Mutations in a minibinder against a Pseudomonas response regulator

The target is a response regulator from Pseudomonas, possibly a single domain of the protein.

Target sequence: MENTLVLIIEDEPSLREFLVTLVEDIGGCAVAVDTVDAGLSLLPGQPWNLLVTDVNTPGRGDGWDVAWAAYKQDATLPVLVTSGGNGDLNGTLPPTALFVSKPWSLEQMTALLESRLCRTDAERQHAFQAPEA

Starting binder sequence: MSAIEALEEFKKAMKEVKEEAKKVFRERRRSRRRRSRRRRRRIRRRIRLLILEIPALKTQVGKMLLKEGMSEEEAEYELNFVEEDVLNFIASQ

Predicted complex (target, then binder):
């Protein structure tokens, strides 16, 4: 649990800081970058437990590219792909990826992170958080 | 989804942040009497997350408003108005 490592790809500083803080709050560790290209460079050689990526960041690659790269590298690595669309981005996702429409709230993202990390037993550390049941 | 719908979702989300903040600050006052260090740390992290959620949601909705054709000035005005209410409440705690 304390060895949970999350790669975050988000170009908006406020969203990036929020996501890092949230991962730390649930007991994980985050490495955050502001482009998919940087995320692609970090994928090899780290034992990631979750990838969270925006679809669009500055540069050449997009969130679909990194989601597929992650799947090809490790078919067990869960991925959250976020976008500002209303769910119209129903492109081809690897089986390990879930699409999350923006805007998403603290409550929504917490539930997604915990679900993808299989963290229900660890929720005792956050007993005063809003109930998820 | 339209700019009107996105702004209404932001207003709703900010209202929810305000309600949750009320609960958390009430819990903080009670925890001072109980001396639980672990509980106090969780409460402080929860407050920090609520504060960080505000600009995170504003940024997400702001981009949607611009994509739907709202000017930067109008989007900023609408979002800042809603944001200020919640920030003033938090600051008063």
């Amino acid at each position: 649990m304390e060895n949970t490592l999350v790669l975050i790809i988000e170009d908006e500083p406020s969203l990036r800081e929020f996501l890092v803080t949230l991962v730390e709050d649930i007991g994980g560790c985050a490495v955050a970058v502001d482009t998919v290209d940087a995320g692609l460079s970090l994928l090899p050689g780290q034992p990631w437990n979750l990838l969270v990526t925006d679809v669009n960041t500055p540069g050449r690659g997009d969130g679909w590219d990194v989601a597929w790269a992650a799947y090809k590298q490790d078919a067990t690595l869960p991925v959250l792909v976020t976008s500002g669309g209303n769910g119209d981005l129903n492109g081809t996702l690897p089986p390990t990826a879930l699409f999350v429409s923006k805007p998403w709230s603290l409550e929504q993202m917490t539930a997604l992170l915990e679900s993808r990390l299989c963290r229900t037993d660890a929720e005792r550390q956050h007993a005063f958080q809003a109930p998820e049941a | 989804m339209s700019a009107i719908e996105a702004l209404e979702e932001f207003k709703k989300a900010m209202k929810e942040v305000k309600e949750e903040a009320k609960k958390v600050f009430r819990e903080r006052r009670r925890s001072r009497r109980r001396r639980s260090r672990r509980r106090r740390r969780r409460i402080r992290r929860r407050i920090r997350l609520l504060i960080l959620e505000i600009p995170a949601l504003k940024t997400q909705v702001g981009k949607m408003l611009l994509k739907e054709g709202m000017s930067e000035e109008e989007a900023e005005y609408e979002l800042n108005f809603v944001e200020e209410d919640v920030l003033n409440f938090i600051a008063s705690q």

Every structure and outcome here reflects how a computational model sees the interface, and none comes from an experiment.

Design 1 introduces P55N, A56S and L57K into helix 2 of the starting binder, the initial parent. A56 packs against the target's L15 and F18, while P55 grazes target S14 and L57 brushes target P103, W104 and S105. Predicted binding is much weaker, and no reliable binding mode emerges. Polar groups may be poorly suited to this largely nonpolar surface, though the three mutations cannot be separated.

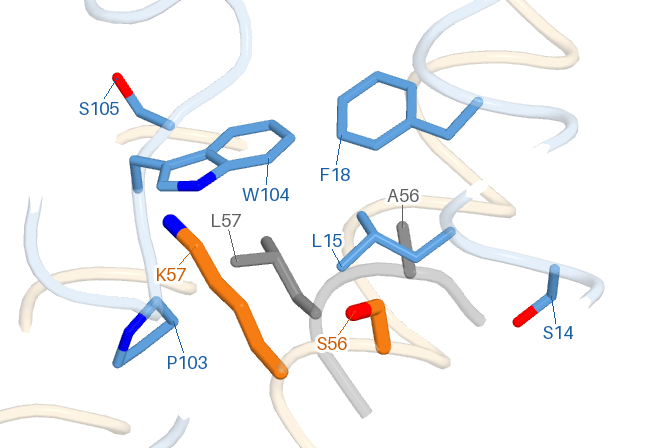
A56S and L57K near target L15, F18 and W104, with old side chains gray, new ones orange and target residues blue. Only one of the repeated predictions is pictured each time, with dashes for its possible hydrogen bonds; only those that persist from model to model count as bonds in the text.

Design 2 combines R42Q and R45E in helix 2. R42 has no lasting target contact, whereas R45 forms a salt bridge with the target's D25. Computed binding goes down sharply, leaving the binder's placement uncertain. A glutamate facing D25 would turn attraction into repulsion, which is a plausible cause.

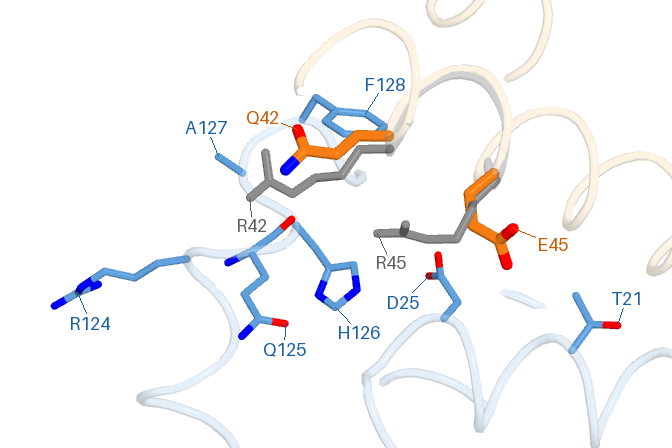
R42Q and R45E near target T21 and D25, overlaid on the parent's pose.

Design 3 carries E27K, E53F and M64F. E27, in helix 1, makes no steady contact. E53 packs against target F18 and L106 and hydrogen-bonds to the L106 backbone, and M64 rests on target P103. Predicted binding is essentially unchanged, so the parent stays. F53 lies against target F18, S105 and L106, perhaps replacing the hydrogen bond with nonpolar packing. F64 loses P103, K27 remains uninvolved, and binder E16 comes near the like-charged target E107.

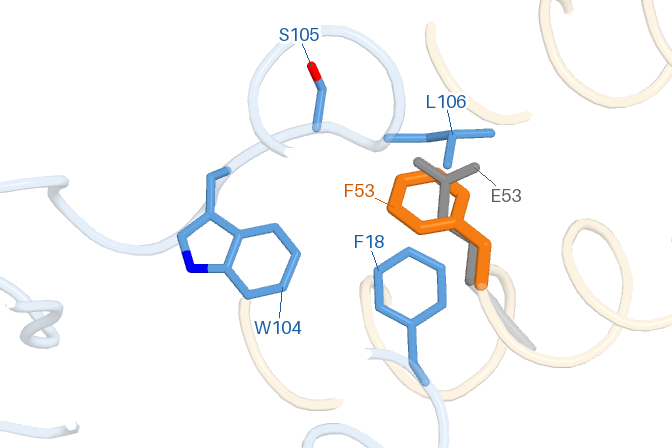
E53F beside target F18, W104, S105 and L106.

In design 4 the mutations are A56M, Q60K and K63Y. A56 sits on target L15 and F18. Q60 lies among target L15, K102, P103 and W104, hydrogen-bonding to the W104 backbone, and K63 pairs with target E12. The result is far weaker predicted binding, without a dependable pose. Methionine may crowd position 56, K60 would bring positive charge near K102, and tyrosine cannot keep the salt bridge.

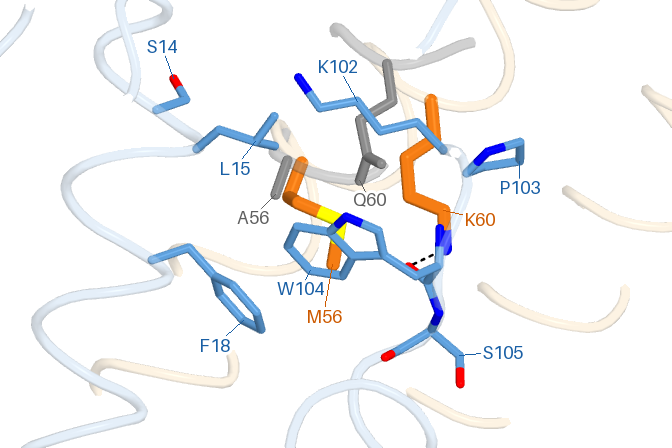
Q60K and A56M near target L15, F18, K102 and W104.

Design 5 pairs M1R with R48Y. M1 has no stable contact, while R48 makes a salt bridge with the target's E17 and lies against its T21. Computed binding falls steeply, and the complex is poorly defined. Losing the charge pair with E17 seems a likelier cause than changing the N-terminus.

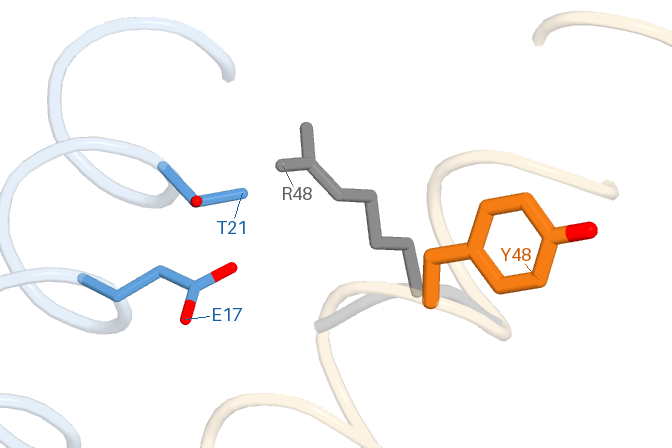
R48Y beside target E17 and T21, overlaid on the parent's pose.

Design 6 makes E27L, R48I and M64R. E27 is uninvolved in the interface, R48 engages target E17 and T21, and M64 touches target P103. Predicted binding is much weaker, with no trustworthy arrangement of the chains. Isoleucine has neither the charge nor the reach of arginine, which may matter at E17, although R64 could also contribute.

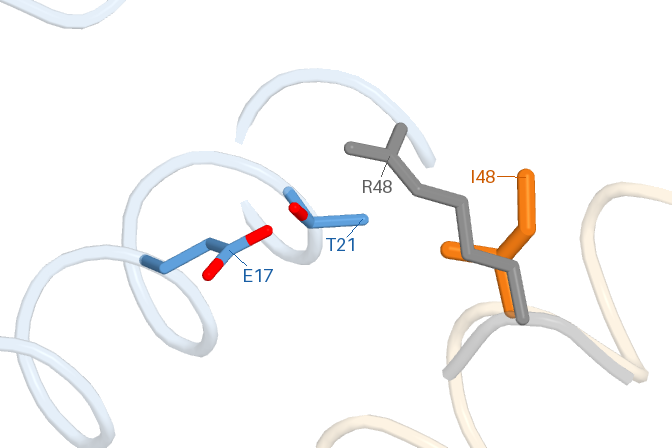
R48I beside target E17 and T21, overlaid on the parent's pose.

Design 7 contains R46K and E53N. R46 has no persistent contact, and E53 meets target F18 and L106, including the L106 backbone. Computed binding goes down a long way. The binder shifts: K46 reaches target L106 and forms a salt bridge with target E107, while N53 only skims target P103 and W104. Binder Q60 loses target K102, and V61 loses P103. Asparagine may be too short to hold the original contacts, and the new salt bridge apparently does not compensate.

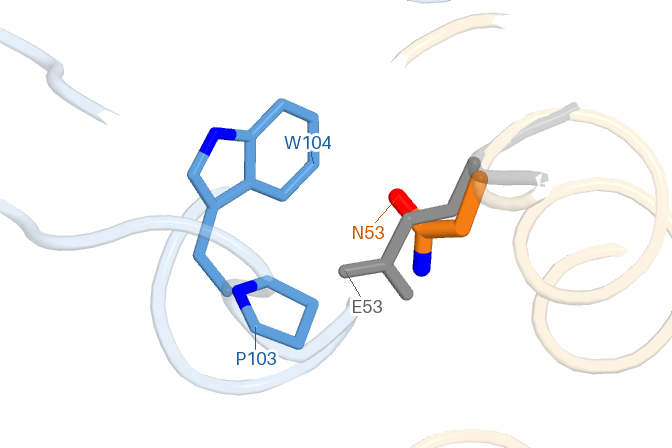
E53N near target P103 and W104, with the parent overlaid on the new pose.

Design 8 tests E9S and Q60A. E9, in helix 1, grazes target P103, while Q60 fills the space between target L15 and the K102–W104 loop. Predicted binding is far weaker, and the binder finds no convincing position. Alanine probably leaves much of that space empty.

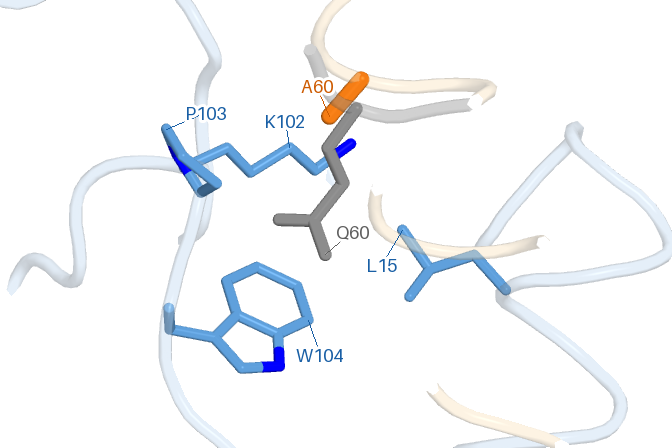
Q60A among target L15, K102, P103 and W104.

Design 9 brings together R45K, R48S and L52N. The arginines pair with target D25 and E17, respectively, and R48 and L52 both touch target T21, with L52 also against E17. Computed binding drops heavily, and the pose is unresolved. Lysine keeps the charge at 45, but S48 and N52 likely give up a salt bridge and nonpolar packing along the target helix.

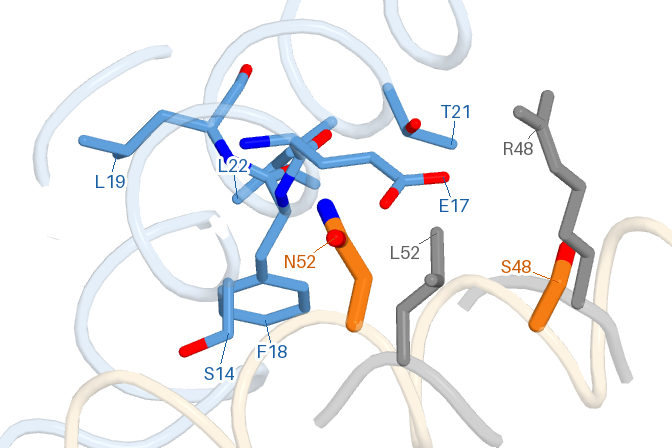
L52N and R48S near target E17, F18 and T21, overlaid on the parent's pose.

Design 10 has L50M and L57I. Both leucines touch the target only lightly, L50 at L106 and L57 at P103, W104 and S105. Predicted binding is much weaker. M50 has no steady contact, and I57 just brushes W104. These small contact changes do not explain so large a loss.

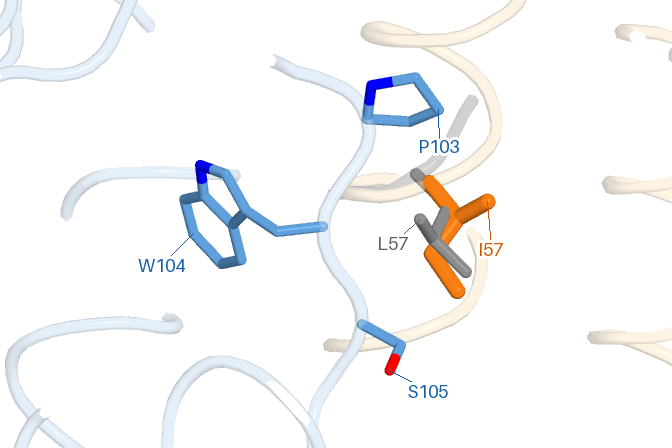
L57I near target P103, W104 and S105.

Design 11 combines Q60M with A91E. Q60 packs against target L15, K102, P103 and W104 and hydrogen-bonds to the W104 backbone, while A91, in helix 3, makes no lasting contact. Predicted binding is stronger, and this design becomes the parent. M60 keeps the same neighbors without the hydrogen bond, and E91 does not engage the target. A flexible nonpolar chain may suit this site better than an amide, though Q60M is not tested alone.

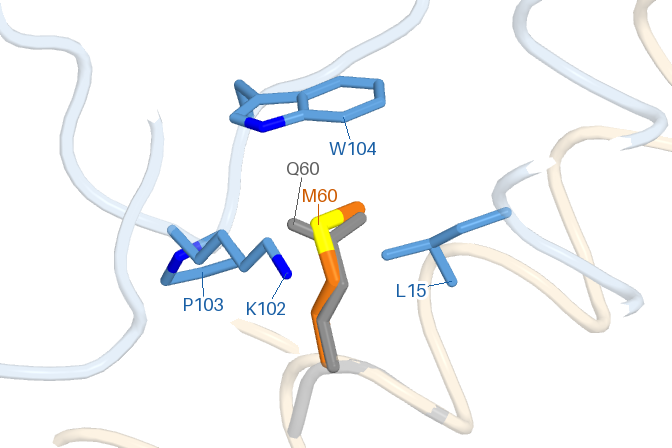
Q60M among target L15, K102, P103 and W104.

Design 12 adds A21L, E27R and K63E. A21 and E27, in helix 1, have no steady target contacts, and K63 forms a salt bridge with the target's E12. Computed binding goes up, and all three mutations pass into the new parent. E63 now pairs with target K102, despite sitting near the like-charged E12. The switch of partner may help secure the K102 loop beside binder M60. L21 and R27 remain out of contact but could help indirectly.

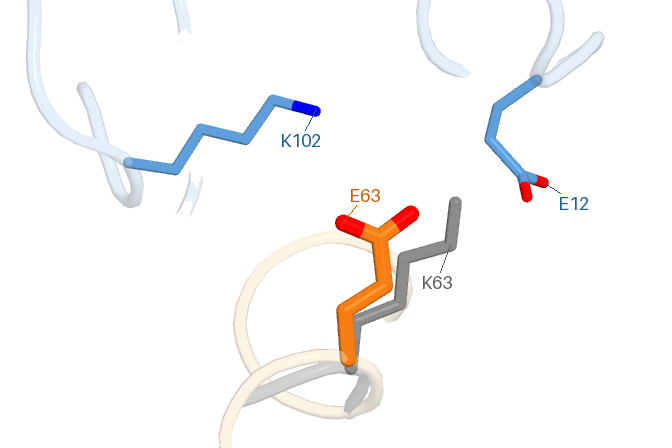
K63E with target E12 and K102.

Design 13 introduces E53W and K67H. E53 contacts target F18 and L106 and bonds to the L106 backbone, while K67 grazes target G84 and G85. Predicted binding holds about level, and neither mutation is kept. W53 spreads over target F18, W104, S105 and L106, and H67 makes no steady contact. The broader packing may be offset by losses: binder R45 gives up its salt bridge to D25, L50 its contact with L106, and T59 its hydrogen bond to target S14.

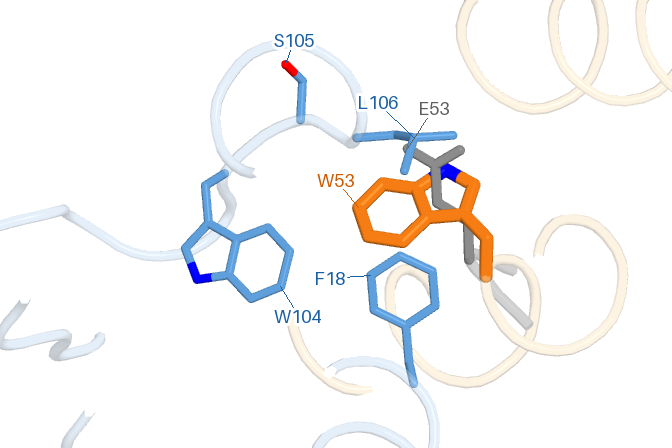
E53W beside target F18, W104, S105 and L106.

Design 14 carries R45M, L50K and E53K. R45 pairs with target D25, L50 now packs against target L106, and E53 meets target F18 and L106. Computed binding goes down greatly, with no credible pose. Two lysines beside a nonpolar patch may be costly, and methionine cannot maintain the salt bridge.

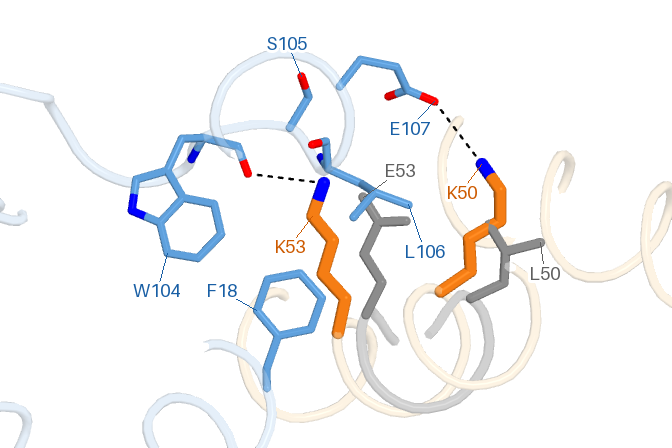
E53K and L50K near target F18, L106 and E107.

In design 15 the mutations are L49F and E53R. L49 nestles among target F18, T21, L22, D25 and L106, and E53 packs on F18 and L106 while bonding to the L106 backbone. Predicted binding is far weaker. F49 keeps its neighbors except D25, R53 retains the packing but not the hydrogen bond, and binder L50 loses L106. The ring may fit less well than leucine, or arginine may lack the flat nonpolar face that seems to compensate in F53 and W53.

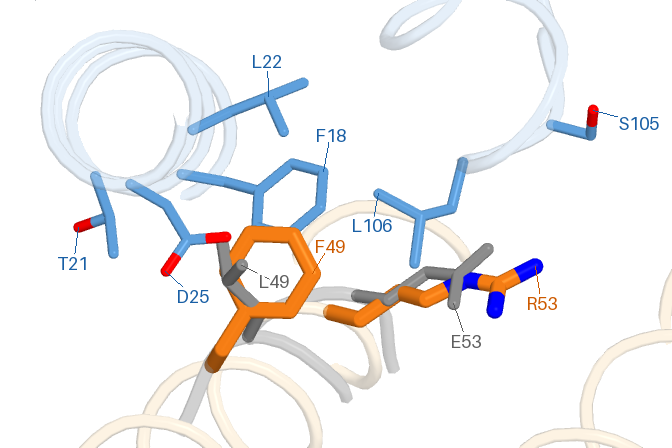
L49F and E53R near target F18, T21, L22 and L106.

Design 16 pairs R46W with M60I. R46 lightly touches target L106, and M60 lies among target L15, K102, P103 and W104. Computed binding falls markedly, and no reliable complex forms. Shorter, branched isoleucine may not fill the site as methionine does, though the bulky W46 could also interfere.

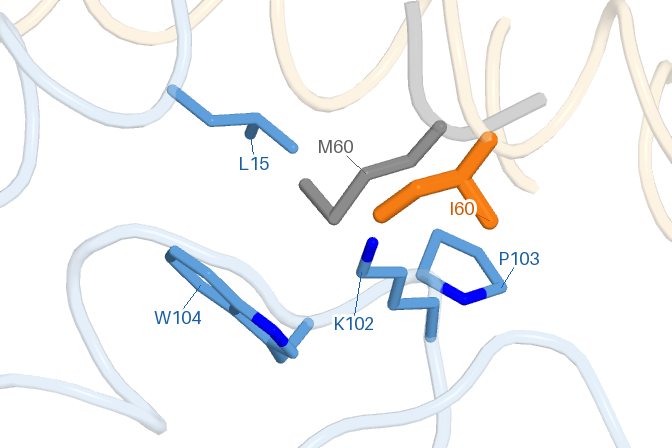
M60I among target L15, K102, P103 and W104, overlaid on the parent's pose.

Design 17 makes R48E, P55H and A56F. R48 engages target E17 and T21, P55 rests on target S14, and A56 sits against target L15 and F18. Predicted binding is much weaker. H55 hydrogen-bonds to S14, F56 extends to target W104, and binder L52 gains F18. However, E48 has no steady contact, M60 loses L15, V61 loses target P103, and E63 loses its salt bridge to target K102. The ring at 56 may wedge the helix away, while E48 would be repelled by E17.

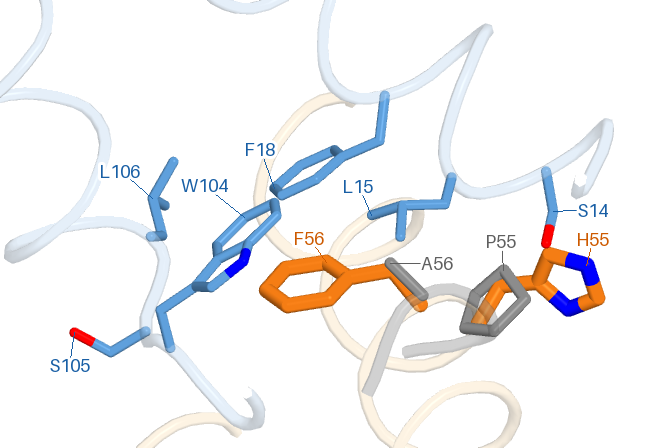
A56F and P55H near target S14, L15, F18 and W104.

The best binder overall is design 12, which carries A21L, E27R, Q60M, K63E and A91E. Its predicted binding is much stronger than that of the starting binder, and its interface is modelled with confidence.

Final binder sequence: MSAIEALEEFKKAMKEVKEELKKVFRRRRRSRRRRSRRRRRRIRRRIRLLILEIPALKTMVGEMLLKEGMSEEEAEYELNFVEEDVLNFIESQ

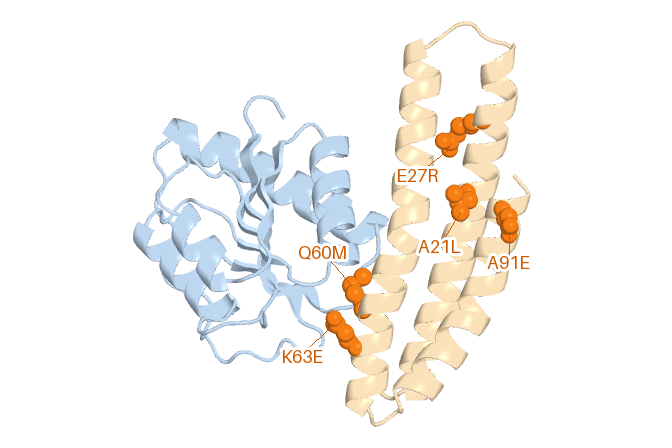
The final complex, with the target pale blue, the binder pale orange and side chains that differ from the start as orange spheres.

Against this target, the predictions favor an interface carried by binder helix 2, with a nonpolar center and matched charges at its ends. The preferences are inferred, since no mutation is made alone. Leucines at binder positions 49 and 52 pack along the target's E17–D25 helix, and a small alanine at 56 fits against target L15 and F18. Methionine at 60 suits the space between L15 and the K102–W104 loop, with binder V61 and M64 on target P103. Position 53 accepts glutamate, which bonds to the target's L106 backbone, or an aromatic ring. Arginines at 45 and 48 complement target D25 and E17, and glutamate at 63 pairs with target K102.

The predictions disfavor designs that replace either arginine, enlarge A56 or make it polar, put asparagine or a positive charge at 53, or use alanine, isoleucine or lysine at 60. Even conservative changes to the binder's L50 and L57 call for caution.